Interviewer: What makes this site a hard chemical problem?

Designer: It is mostly greasy, rich in phenylalanine, with leucine, isoleucine, valine and methionine around it. Charged residues of both signs sit at the rim. A binder must cover the nonpolar surface and also put the right charge beside each charged neighbour. The target is a helix-turn-helix domain protein from Niastella, and the binder is a 65-residue minibinder. Every structure and every verdict here is computed; no laboratory measurement of binding supports them.

Interviewer: These are the two starting sequences.
Target: MDSQKYTQLLEQFGKRFKQVRKEKGKTQLDIEVATGINNGDISRIENGKTNIEFITIAKLAEVLDVEMVELFHFETSISKKEKGSVQVNRTAKKKE
Starting binder: SEEESEEKKEELRKKAEEYLKQFLEIVEELKKKGYSPEETADIFMFLMEALIRGVERELEEEEES

Folding the sequences together gives this model.
């Protein structure tokens, strides 16, 4: 896999994992207690700053009580498409 | 020591086979949800990269001994 693409996917994975973690009401400490992964590494995972092994992905999904596929619902598309712009448009429309 | 190395390799192979089945299931689910072939291929390759990194780490530790 191209190194540039891999880095993009690490960032998308970390972002989605953080989203799911917050939706489940879990803290980074909760993840550390359940997995043995320290807070610093969890923070690096969420920010896409570290390589990740598959067994780690499986552990994260298990701790969050989701299927692994849920951690890949980050709508990875062409690098120019970011979902953030859509949300801004809706906010502007509602300002009336 | 060689017996332990062979047992460890067999364990890694069984884990890899289980994970590959899970990878294929993940890709099929994403396709059913309307993800593009490029998006699903990227995620499959990401999962393969993550698996390979774990295997390479295990093999590197054996090479050092």
């Amino acid at each position: 896999m191209d190194s540039q693409k891999y880095t993009q996917l690490l960032e998308q994975f970390g972002k989605r994992f953080k989203q799911v973690r917050k939706e489940k009401g879990k803290t980074q400490l909760d993840i550390e207690v359940a997995t043995g992964i320290n807070n610093g590494d969890i923070s690096r995972i969420e920010n896409g700053k570290t390589n990740i092994e598959f067994i780690t992905i499986a552990k994260l999904a298990e701790v969050l009580d989701v299927e692994m596929v849920e951690l890949f619902h980050f709508e990875t598309s062409i690098s120019k498409k970011e979902k953030g712009s859509v949300q801004v448009n809706r906010t502007a429309k509602k300002k009336e | 020591s060689e017996e332990e190395s062979e047992e460890k390799k067999e364990e890694l192979r069984k884990k890899a086979e289980e994970y590959l089945k899970q990878f294929l299931e993940i890709v099929e689910e994403l396709k059913k949800k309307g993800y593009s072939p490029e998006e699903t291929a990227d995620i499959f390759m990401f999962l393969m990269e993550a698996l390979i990194r774990g295997v390479e780490r295990e093999l590197e530790e054996e090479e050092e001994s």
The starting binder is the first incumbent. What does the mutant Phe23→Met + Ser36→Glu + Glu39→Leu + Glu49→Pro change?

Designer: In helix 1, Phe23 lies against the target's Phe54. Ser36, in the loop, has no lasting contact. In helix 2, Glu39 rests on the target's Thr76 and Glu49 on its Tyr6. The mutant scores below the incumbent, which stays. The model places none of the four new side chains with confidence. Proline tends to disrupt helices, so Pro49 is a suspect, but the mutations came together.

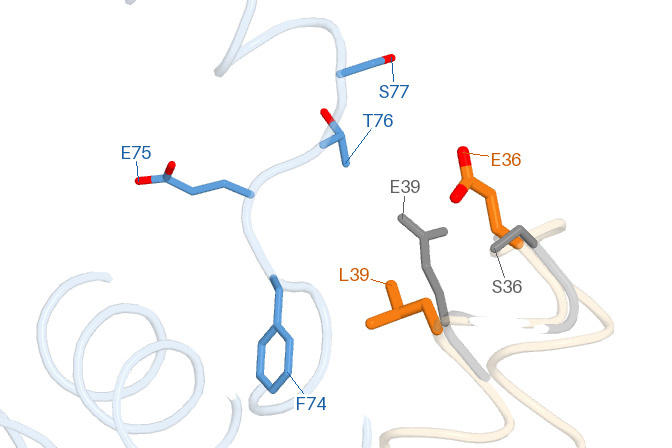
Glu39→Leu and Ser36→Glu near the target's Phe74, Glu75, Thr76 and Ser77, with old side chains gray, new ones orange and the target's residues blue. Each close-up shows one of several predicted models, with close polar atoms joined by dashes; the discussion ignores those that don't recur across predictions.

Interviewer: Next, from the same incumbent, Lys33→Arg + Tyr35→Thr?

Designer: Lys33, at the end of helix 1, and Tyr35, in the loop, both hydrogen-bond to the target's His73 and lie against it. Predicted affinity is essentially unchanged, so the incumbent stays. Arg33 only grazes the target's Glu70, and Thr35 holds nothing. Elsewhere, Tyr19 reaches the target's Ile55, Gln22 its Met68 and Ile26 its Phe54. Those gains may offset what is lost at His73.

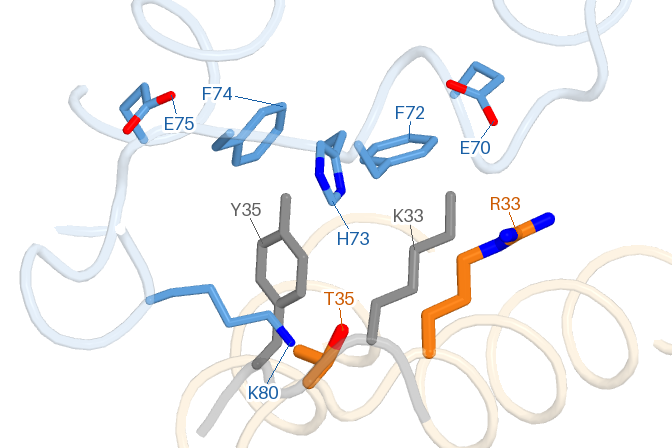
Lys33→Arg and Tyr35→Thr near the target's Glu70, Phe72, His73, Phe74, Glu75 and Lys80.

Interviewer: And Lys33→Arg + Met45→Glu?

Designer: Lys33 has the His73 contacts just described, and Met45, in helix 2, covers the target's Met1. This mutant scores level with the incumbent, which is kept. Arg33 holds on to His73 and adds a salt bridge with the target's Glu70, while Glu45 still rests on Met1. Binder Glu29 also no longer crowds the target's like-charged Glu67. The contacts look a little richer than the result, and they don't explain the gap.

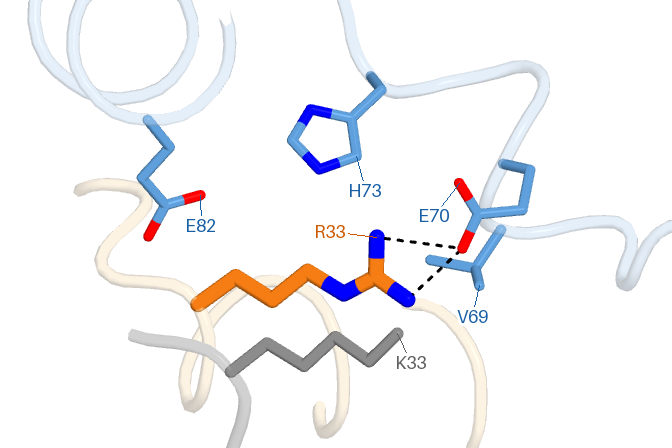
Lys33→Arg near the target's Val69, Glu70, His73 and Glu82.

Interviewer: What about Tyr19→Trp + Ser36→Asp + Met45→Glu?

Designer: Tyr19, in helix 1, lies against the target's Phe54. Ser36 is free of the target, and Met45 covers Met1. The mutant is predicted to weaken binding, and the incumbent stays. None of the new side chains gets a trustworthy position, so the contacts cannot say which mutation matters.

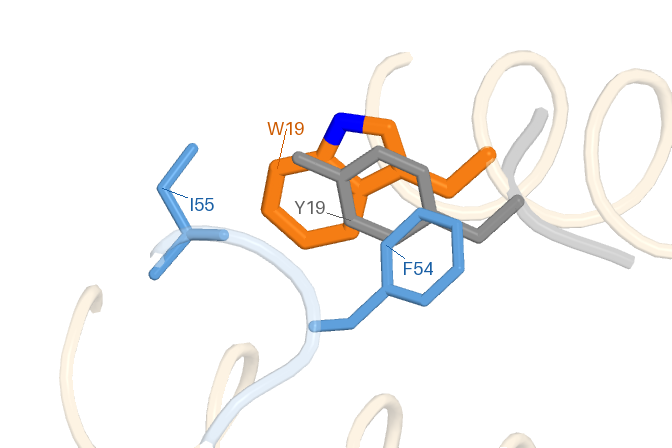
Tyr19→Trp near the target's Phe54 and Ile55.

Interviewer: Then Glu39→Ile + Arg53→Asn + Gly54→Tyr?

Designer: All three sit in helix 2. Glu39 touches the target's Thr76. Arg53 hydrogen-bonds to the target's Tyr6 and lies against Tyr6 and Asn51. Gly54 just brushes its Glu53. The mutant is predicted to destabilize the complex by a large margin, so it is dropped. Again the model cannot settle the new side chains. Tyrosine is far bulkier than glycine and may crowd the contact, though the mutations are not separated.

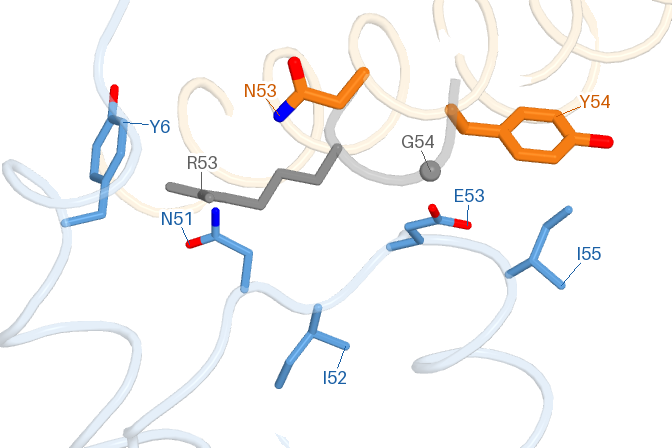
Arg53→Asn and Gly54→Tyr near the target's Tyr6, Asn51, Ile52, Glu53 and Ile55.

Interviewer: Now Tyr19→Thr + Gln22→Glu + Glu49→Lys + Leu51→Val?

Designer: In helix 1, Tyr19 covers the target's Phe54 and Gln22 grazes its Met68. In helix 2, Glu49 rests on its Tyr6 and Leu51 skims Phe54. Predicted affinity holds steady, and the incumbent remains. Thr19 and Val51 both lie against Phe54, Glu22 grazes Phe54 and Met68, and Lys49 reaches Met1 as well as Tyr6. Arg53 loses its hydrogen bond to Tyr6 but now lies against the target's Glu53. Gains and losses seem to balance.

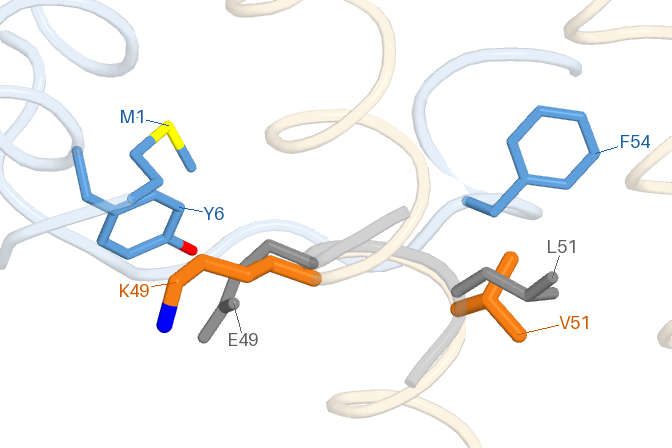
Glu49→Lys and Leu51→Val near the target's Met1, Tyr6 and Phe54.

Interviewer: Gln22→Met + Glu29→Lys + Glu39→Leu?

Designer: Gln22 only skims the target's Met68. Glu29, also in helix 1, covers its Val69 but sits close to Glu67, a like charge. Glu39, in helix 2, touches Thr76. The mutant is predicted to strengthen binding and becomes the incumbent. Lys29 keeps Val69 and forms a salt bridge with Glu67, Met22 lies against Phe54, and Leu39 against Glu75. Leu30 gains Phe72 and Ile43 gains Phe74, while Lys33 loses its hydrogen bond to His73. Turning a repulsion into an attraction probably helps, though three mutations share the result.

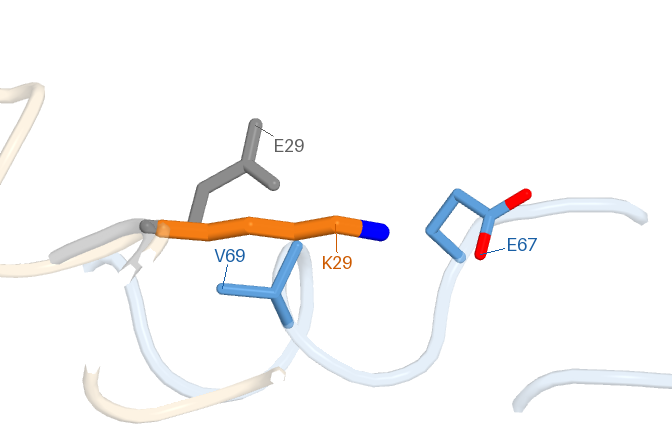
Glu29→Lys near the target's Glu67 and Val69.

Interviewer: On that new incumbent, Tyr19→Trp + Lys33→Arg?

Designer: Tyr19 covers the target's Phe54, and Lys33 now only lies against His73. The mutant scores below the incumbent, which stays. Yet Trp19 spans Phe54 and Ile55, and Arg33 pairs with Glu70, hydrogen-bonds to His73 and covers Val69 and His73. Ile26 also gains Phe54. On the other side, Leu30 loses Phe72 and Arg53 no longer lies against Tyr6. The contacts don't clearly account for the drop.

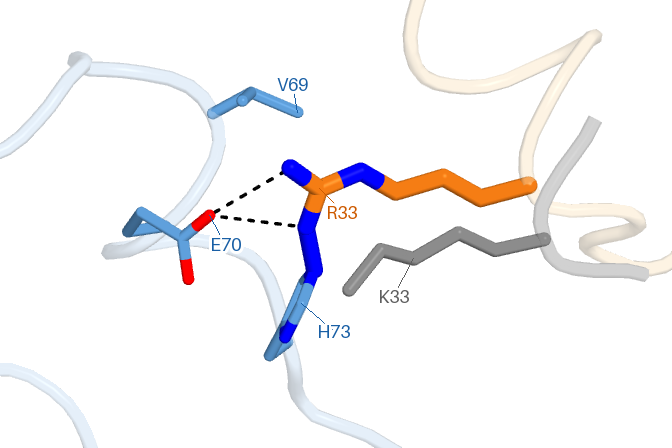
Lys33→Arg near the target's Val69, Glu70 and His73.

Interviewer: Lys29→Met + Lys33→Gln + Glu49→Asp + Arg53→Asn?

Designer: In helix 1, Lys29 bridges to the target's Glu67 and covers Val69, and Lys33 lies against His73. In helix 2, Glu49 rests on Tyr6, while Arg53 hydrogen-bonds to Tyr6 and touches Asn51 too. Predicted affinity decreases, and the incumbent holds. Met29 still covers Val69, Gln33 hydrogen-bonds to His73, and Asp49 stays on Tyr6, which Asn53 merely grazes. Tyr35's side chain gains a hydrogen bond to the backbone of Phe72, but Leu30 loses that residue. Uncharged methionine cannot pair with Glu67, which may be part of the cost.

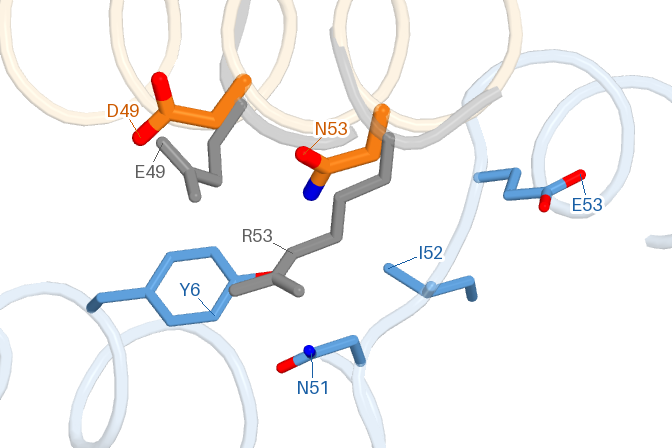
Arg53→Asn and Glu49→Asp near the target's Tyr6, Asn51, Ile52 and Glu53.

Interviewer: Lys33→Arg + Ser36→Asp + Glu49→Ile?

Designer: Lys33 lies against the target's His73, Ser36 in the loop grazes Glu75, and Glu49 in helix 2 rests on Tyr6. This one is predicted to weaken binding, so nothing is carried forward. Arg33 again bridges to Glu70 and holds His73, Asp36 touches nothing lasting, and Ile49 stays on Tyr6. Leu30 loses Phe72, and Arg53 no longer lies against Tyr6. No single contact explains the result.

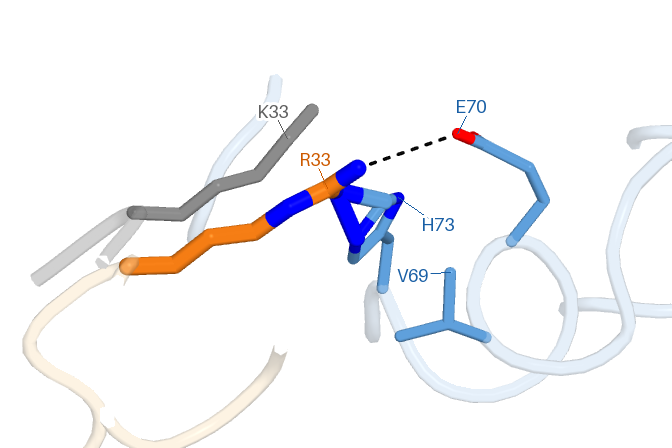
Lys33→Arg near the target's Val69, Glu70 and His73.

Interviewer: Tyr19→Trp + Lys33→Arg + Met45→Glu?

Designer: The old contacts are Tyr19 with the target's Phe54, Lys33 with His73 and Met45 with Met1. The mutant scores below the incumbent, which survives. Trp19 covers Phe54 and Ile55, Arg33 lies against Val69, bridges to Glu70 and hydrogen-bonds to His73, and Glu45 stays on Met1. Ile26 gains Phe54 and Tyr35 a hydrogen bond to His73, while Leu30 loses Phe72. On contacts alone, the drop is unexplained.

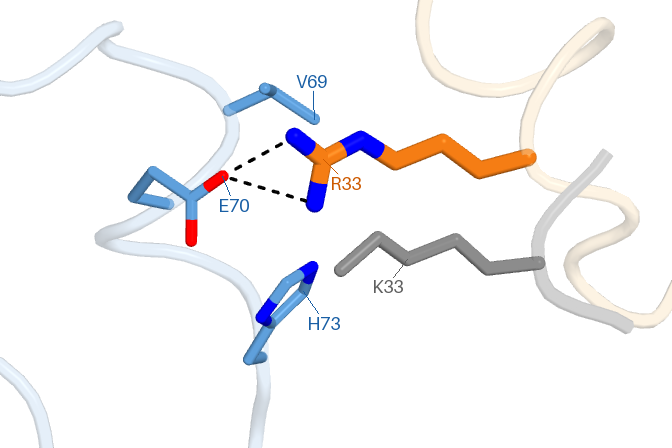
Lys33→Arg near the target's Val69, Glu70 and His73.

Interviewer: Tyr19→Trp + Phe23→Met + Lys33→Arg?

Designer: Tyr19 and Phe23, both in helix 1, cover the target's Phe54, and Lys33 touches His73. Predicted affinity increases, and this mutant is the new incumbent. Trp19 covers Phe54 and Ile55, Met23 stays on Phe54, and Arg33 pairs with Glu70. Tyr35's side chain hydrogen-bonds to His73 and to the backbone of Phe72, though Leu30 loses Phe72. The comparison is unusually clean: Trp19 and Arg33 without Met23 score below the same incumbent. Slimmer methionine may leave more room for tryptophan.

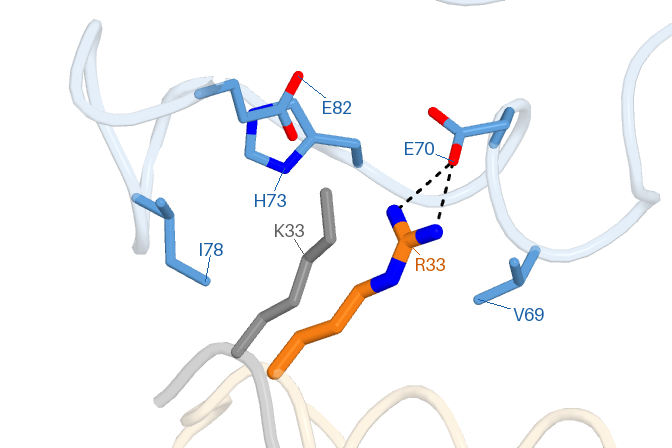
Lys33→Arg near the target's Val69, Glu70, His73, Ile78 and Glu82.

Interviewer: From there, Asp42→Gln + Ala50→Ile + Gly54→Lys?

Designer: These are helix 2 positions. Asp42 forms a salt bridge with the target's Lys5. Ala50 lies against Glu53 and Phe54, and its backbone hydrogen-bonds to the backbone of Phe54. Gly54 grazes Glu53. The mutant scores far below the incumbent and is rejected. Gln42 touches Lys5 without a salt bridge. Ile50 meets Ile52 and Glu53 but loses Phe54, backbone bond included. Lys54 does bridge to Glu53, but Trp19 loses Ile55, Phe46 loses Ile52 and Arg53 its bond to Tyr6. Isoleucine may simply be too large at position 50.

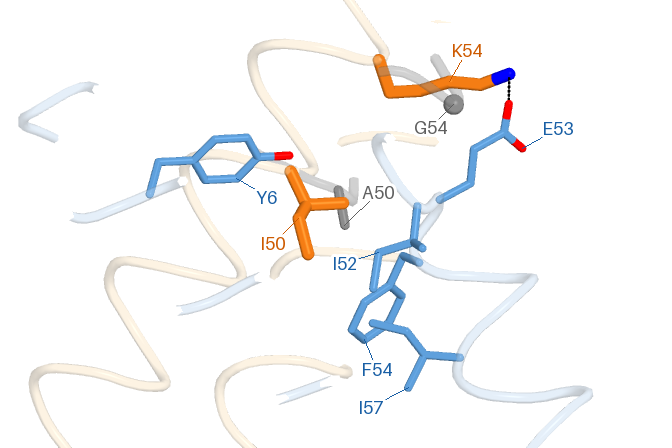
Ala50→Ile and Gly54→Lys near the target's Tyr6, Ile52, Glu53, Phe54 and Ile57.

Interviewer: Trp19→Phe + Ile26→Val + Tyr35→Asp + Leu39→Glu?

Designer: In helix 1, Trp19 covers the target's Phe54 and Ile55, and Ile26 covers Met68 and Val69. Tyr35, in the loop, hydrogen-bonds to His73 and the backbone of Phe72, and lies against Phe72 and Ile78. Leu39, in helix 2, skims Ser77. The mutant is predicted to destabilize the complex, so the incumbent stays. Phe19 and Val26 keep their neighbours, Asp35 loses its own, and Glu39 hydrogen-bonds to Ser77. Arg33 regains His73. The smaller side chains at 19 and 26 may cover less nonpolar surface.

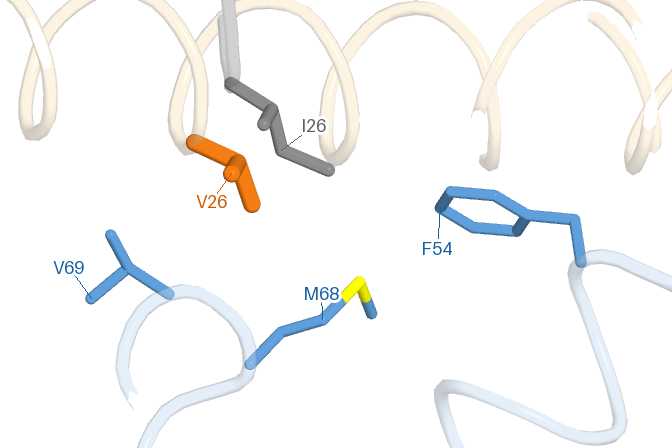
Ile26→Val near the target's Phe54, Met68 and Val69.

Interviewer: Met45→Glu + Leu51→Ile?

Designer: Both are in helix 2: Met45 covers the target's Met1, and Leu51 grazes Phe54. Predicted affinity is higher, and the mutant takes over as the incumbent. Glu45 remains on Met1, and Ile51 now lies firmly against Phe54, while Met23 loosens its hold there. The fuller nonpolar contact at 51 may help, but the pair is not separated.

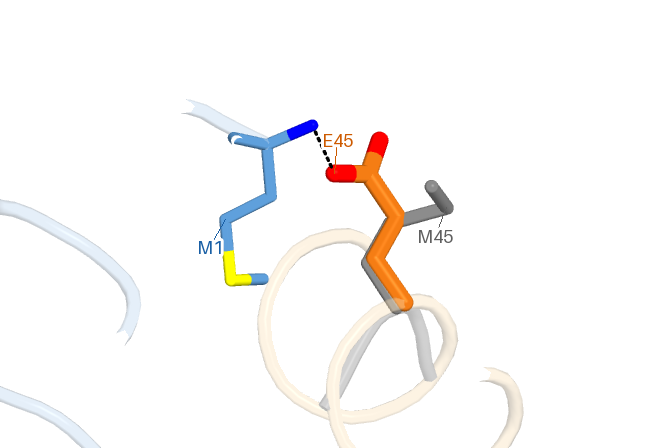
Met45→Glu near the target's Met1.

Interviewer: Met23→Leu + Ile43→Asp + Arg53→Gln?

Designer: Met23 now skims the target's Phe54. In helix 2, Ile43 lies against Phe72 and Phe74, and Arg53 against Asn51. The mutant scores far below the incumbent, which stays. No new side chain is placed reliably. A charged aspartate facing two phenylalanines is a likely burden, though it has company here.

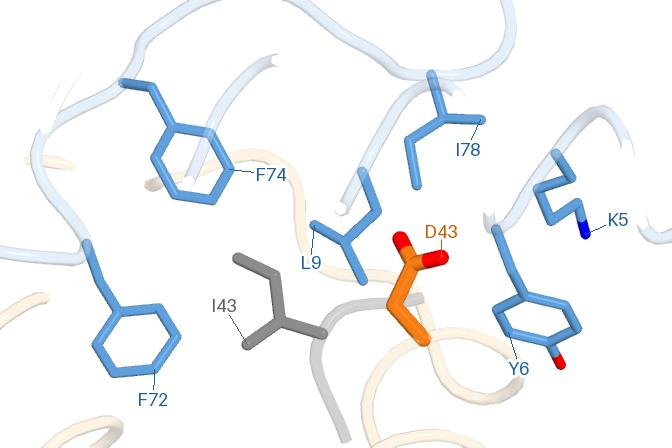
Ile43→Asp near the target's Lys5, Tyr6, Leu9, Phe72, Phe74 and Ile78.

Interviewer: Glu17→Arg + Leu20→Val + Tyr35→Thr + Ser36→Asp?

Designer: Glu17 and Leu20, in helix 1, and Ser36, in the loop, have no lasting contact with the target. Tyr35 hydrogen-bonds to the backbone of Phe72 and lies against His73 and Ile78. The mutant is predicted to strengthen binding and becomes the incumbent. None of the four new side chains makes a lasting contact, so the interface doesn't explain the gain. It does suggest that Tyr35's contacts are dispensable.

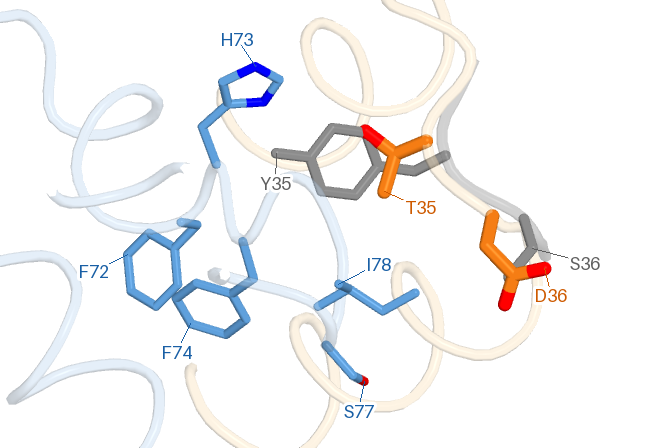
Tyr35→Thr and Ser36→Asp near the target's Phe72, His73, Phe74, Ser77 and Ile78.

Interviewer: Met22→Asp + Ile43→Met + Arg53→Gln?

Designer: Met22, in helix 1, covers the target's Phe54. In helix 2, Ile43 covers Phe72 and Phe74, and Arg53 hydrogen-bonds to Tyr6 while resting on Asn51. Predicted affinity is lower, so the incumbent stays. Asp22 and Met43 keep their neighbours, and Gln53 keeps Asn51 but not the bond to Tyr6. Charged aspartate suits an aromatic neighbour poorly, which may contribute.

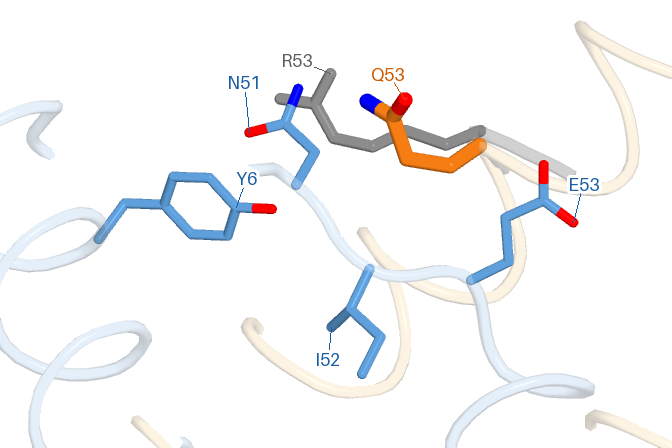
Arg53→Gln near the target's Tyr6, Asn51, Ile52 and Glu53.

Interviewer: Glu45→Ala + Ala50→Leu + Ile51→Asp?

Designer: In helix 2, Glu45 rests on the target's Met1 and Ile51 on Phe54. Ala50 touches Glu53 and Phe54, with its backbone bonded to that of Phe54. The mutant scores far below the incumbent and goes no further. Ala45 grazes Met1, and Asp51 holds nothing. Leu50 reaches Tyr6, Ile52 and Phe54 but loses the backbone bond. Met22 gains Met68, Met23 gains Phe54 and Phe46 gains Met1, but Phe46 loses Ile52 and Arg53 loses both Tyr6 and Asn51. As with Ile50, a larger side chain at 50 goes with the loss of that backbone bond.

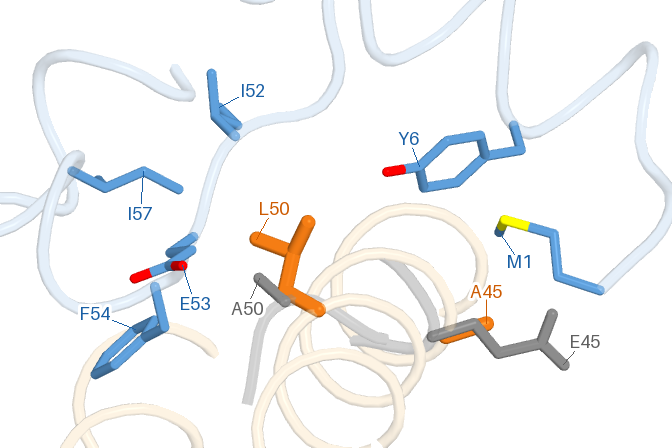
Ala50→Leu and Glu45→Ala near the target's Met1, Tyr6, Ile52, Glu53, Phe54 and Ile57.

Interviewer: Which design stands at the end?

Designer: The incumbent that brought in Arg17, Val20, Thr35 and Asp36. It scores far above the starting binder, and its modelled interface is a confident one.
Final binder: SEEESEEKKEELRKKAREWVKMMLEIVEKLKKRGTDPELTADIFEFLMEAIIRGVERELEEEEES

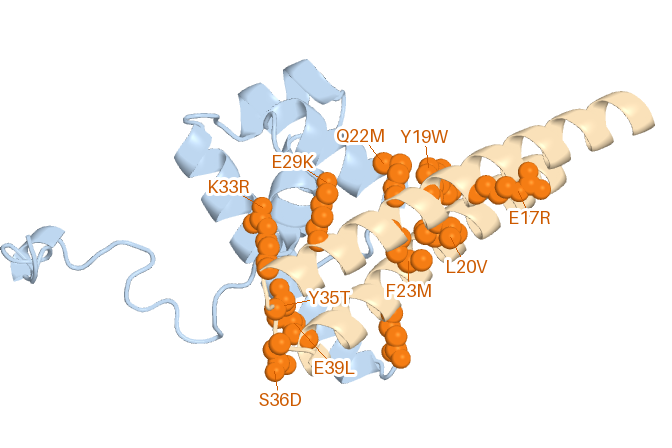
The whole final complex, with the target in pale blue, the binder in pale orange and the side chains that differ from the start as orange spheres.

Interviewer: So what does this target want from a binder?

Designer: The predictions favor a nonpolar core. Phe46 covers the target's Tyr6, Leu9, Leu10, Ile52 and Phe72, with Leu47, Leu30 and Ile26 beside it; of these, only Ile26 is ever varied, and valine there comes in a weaker mutant. Position 43 wants a nonpolar side chain for Phe72 and Phe74: isoleucine is kept, and aspartate appears in a far weaker mutant. Around Phe54, Trp19 pays off once Met23 accompanies it, with Met22 and Ile51 adding nonpolar cover.

Charges should oppose their neighbours. Lys29 faces Glu67, Asp42 faces Lys5 and Arg57 faces Glu53. Arg33 can pair with Glu70, but that salt bridge alone doesn't assure a gain. Arg53 is worth keeping for Tyr6 and Asn51, since every mutant that replaces it scores lower, though always with other changes.

Position 50 favors small alanine, which lets the backbone bond to Phe54 form; both larger replacements come in far weaker mutants. Position 45 accepts glutamate, and the loop at 35 and 36 tolerates change. The things to avoid are bulk at 50, acidic side chains facing the phenylalanines, and like charge beside Glu67. Most of these mutations were tried in groups, so these are leanings, not proofs.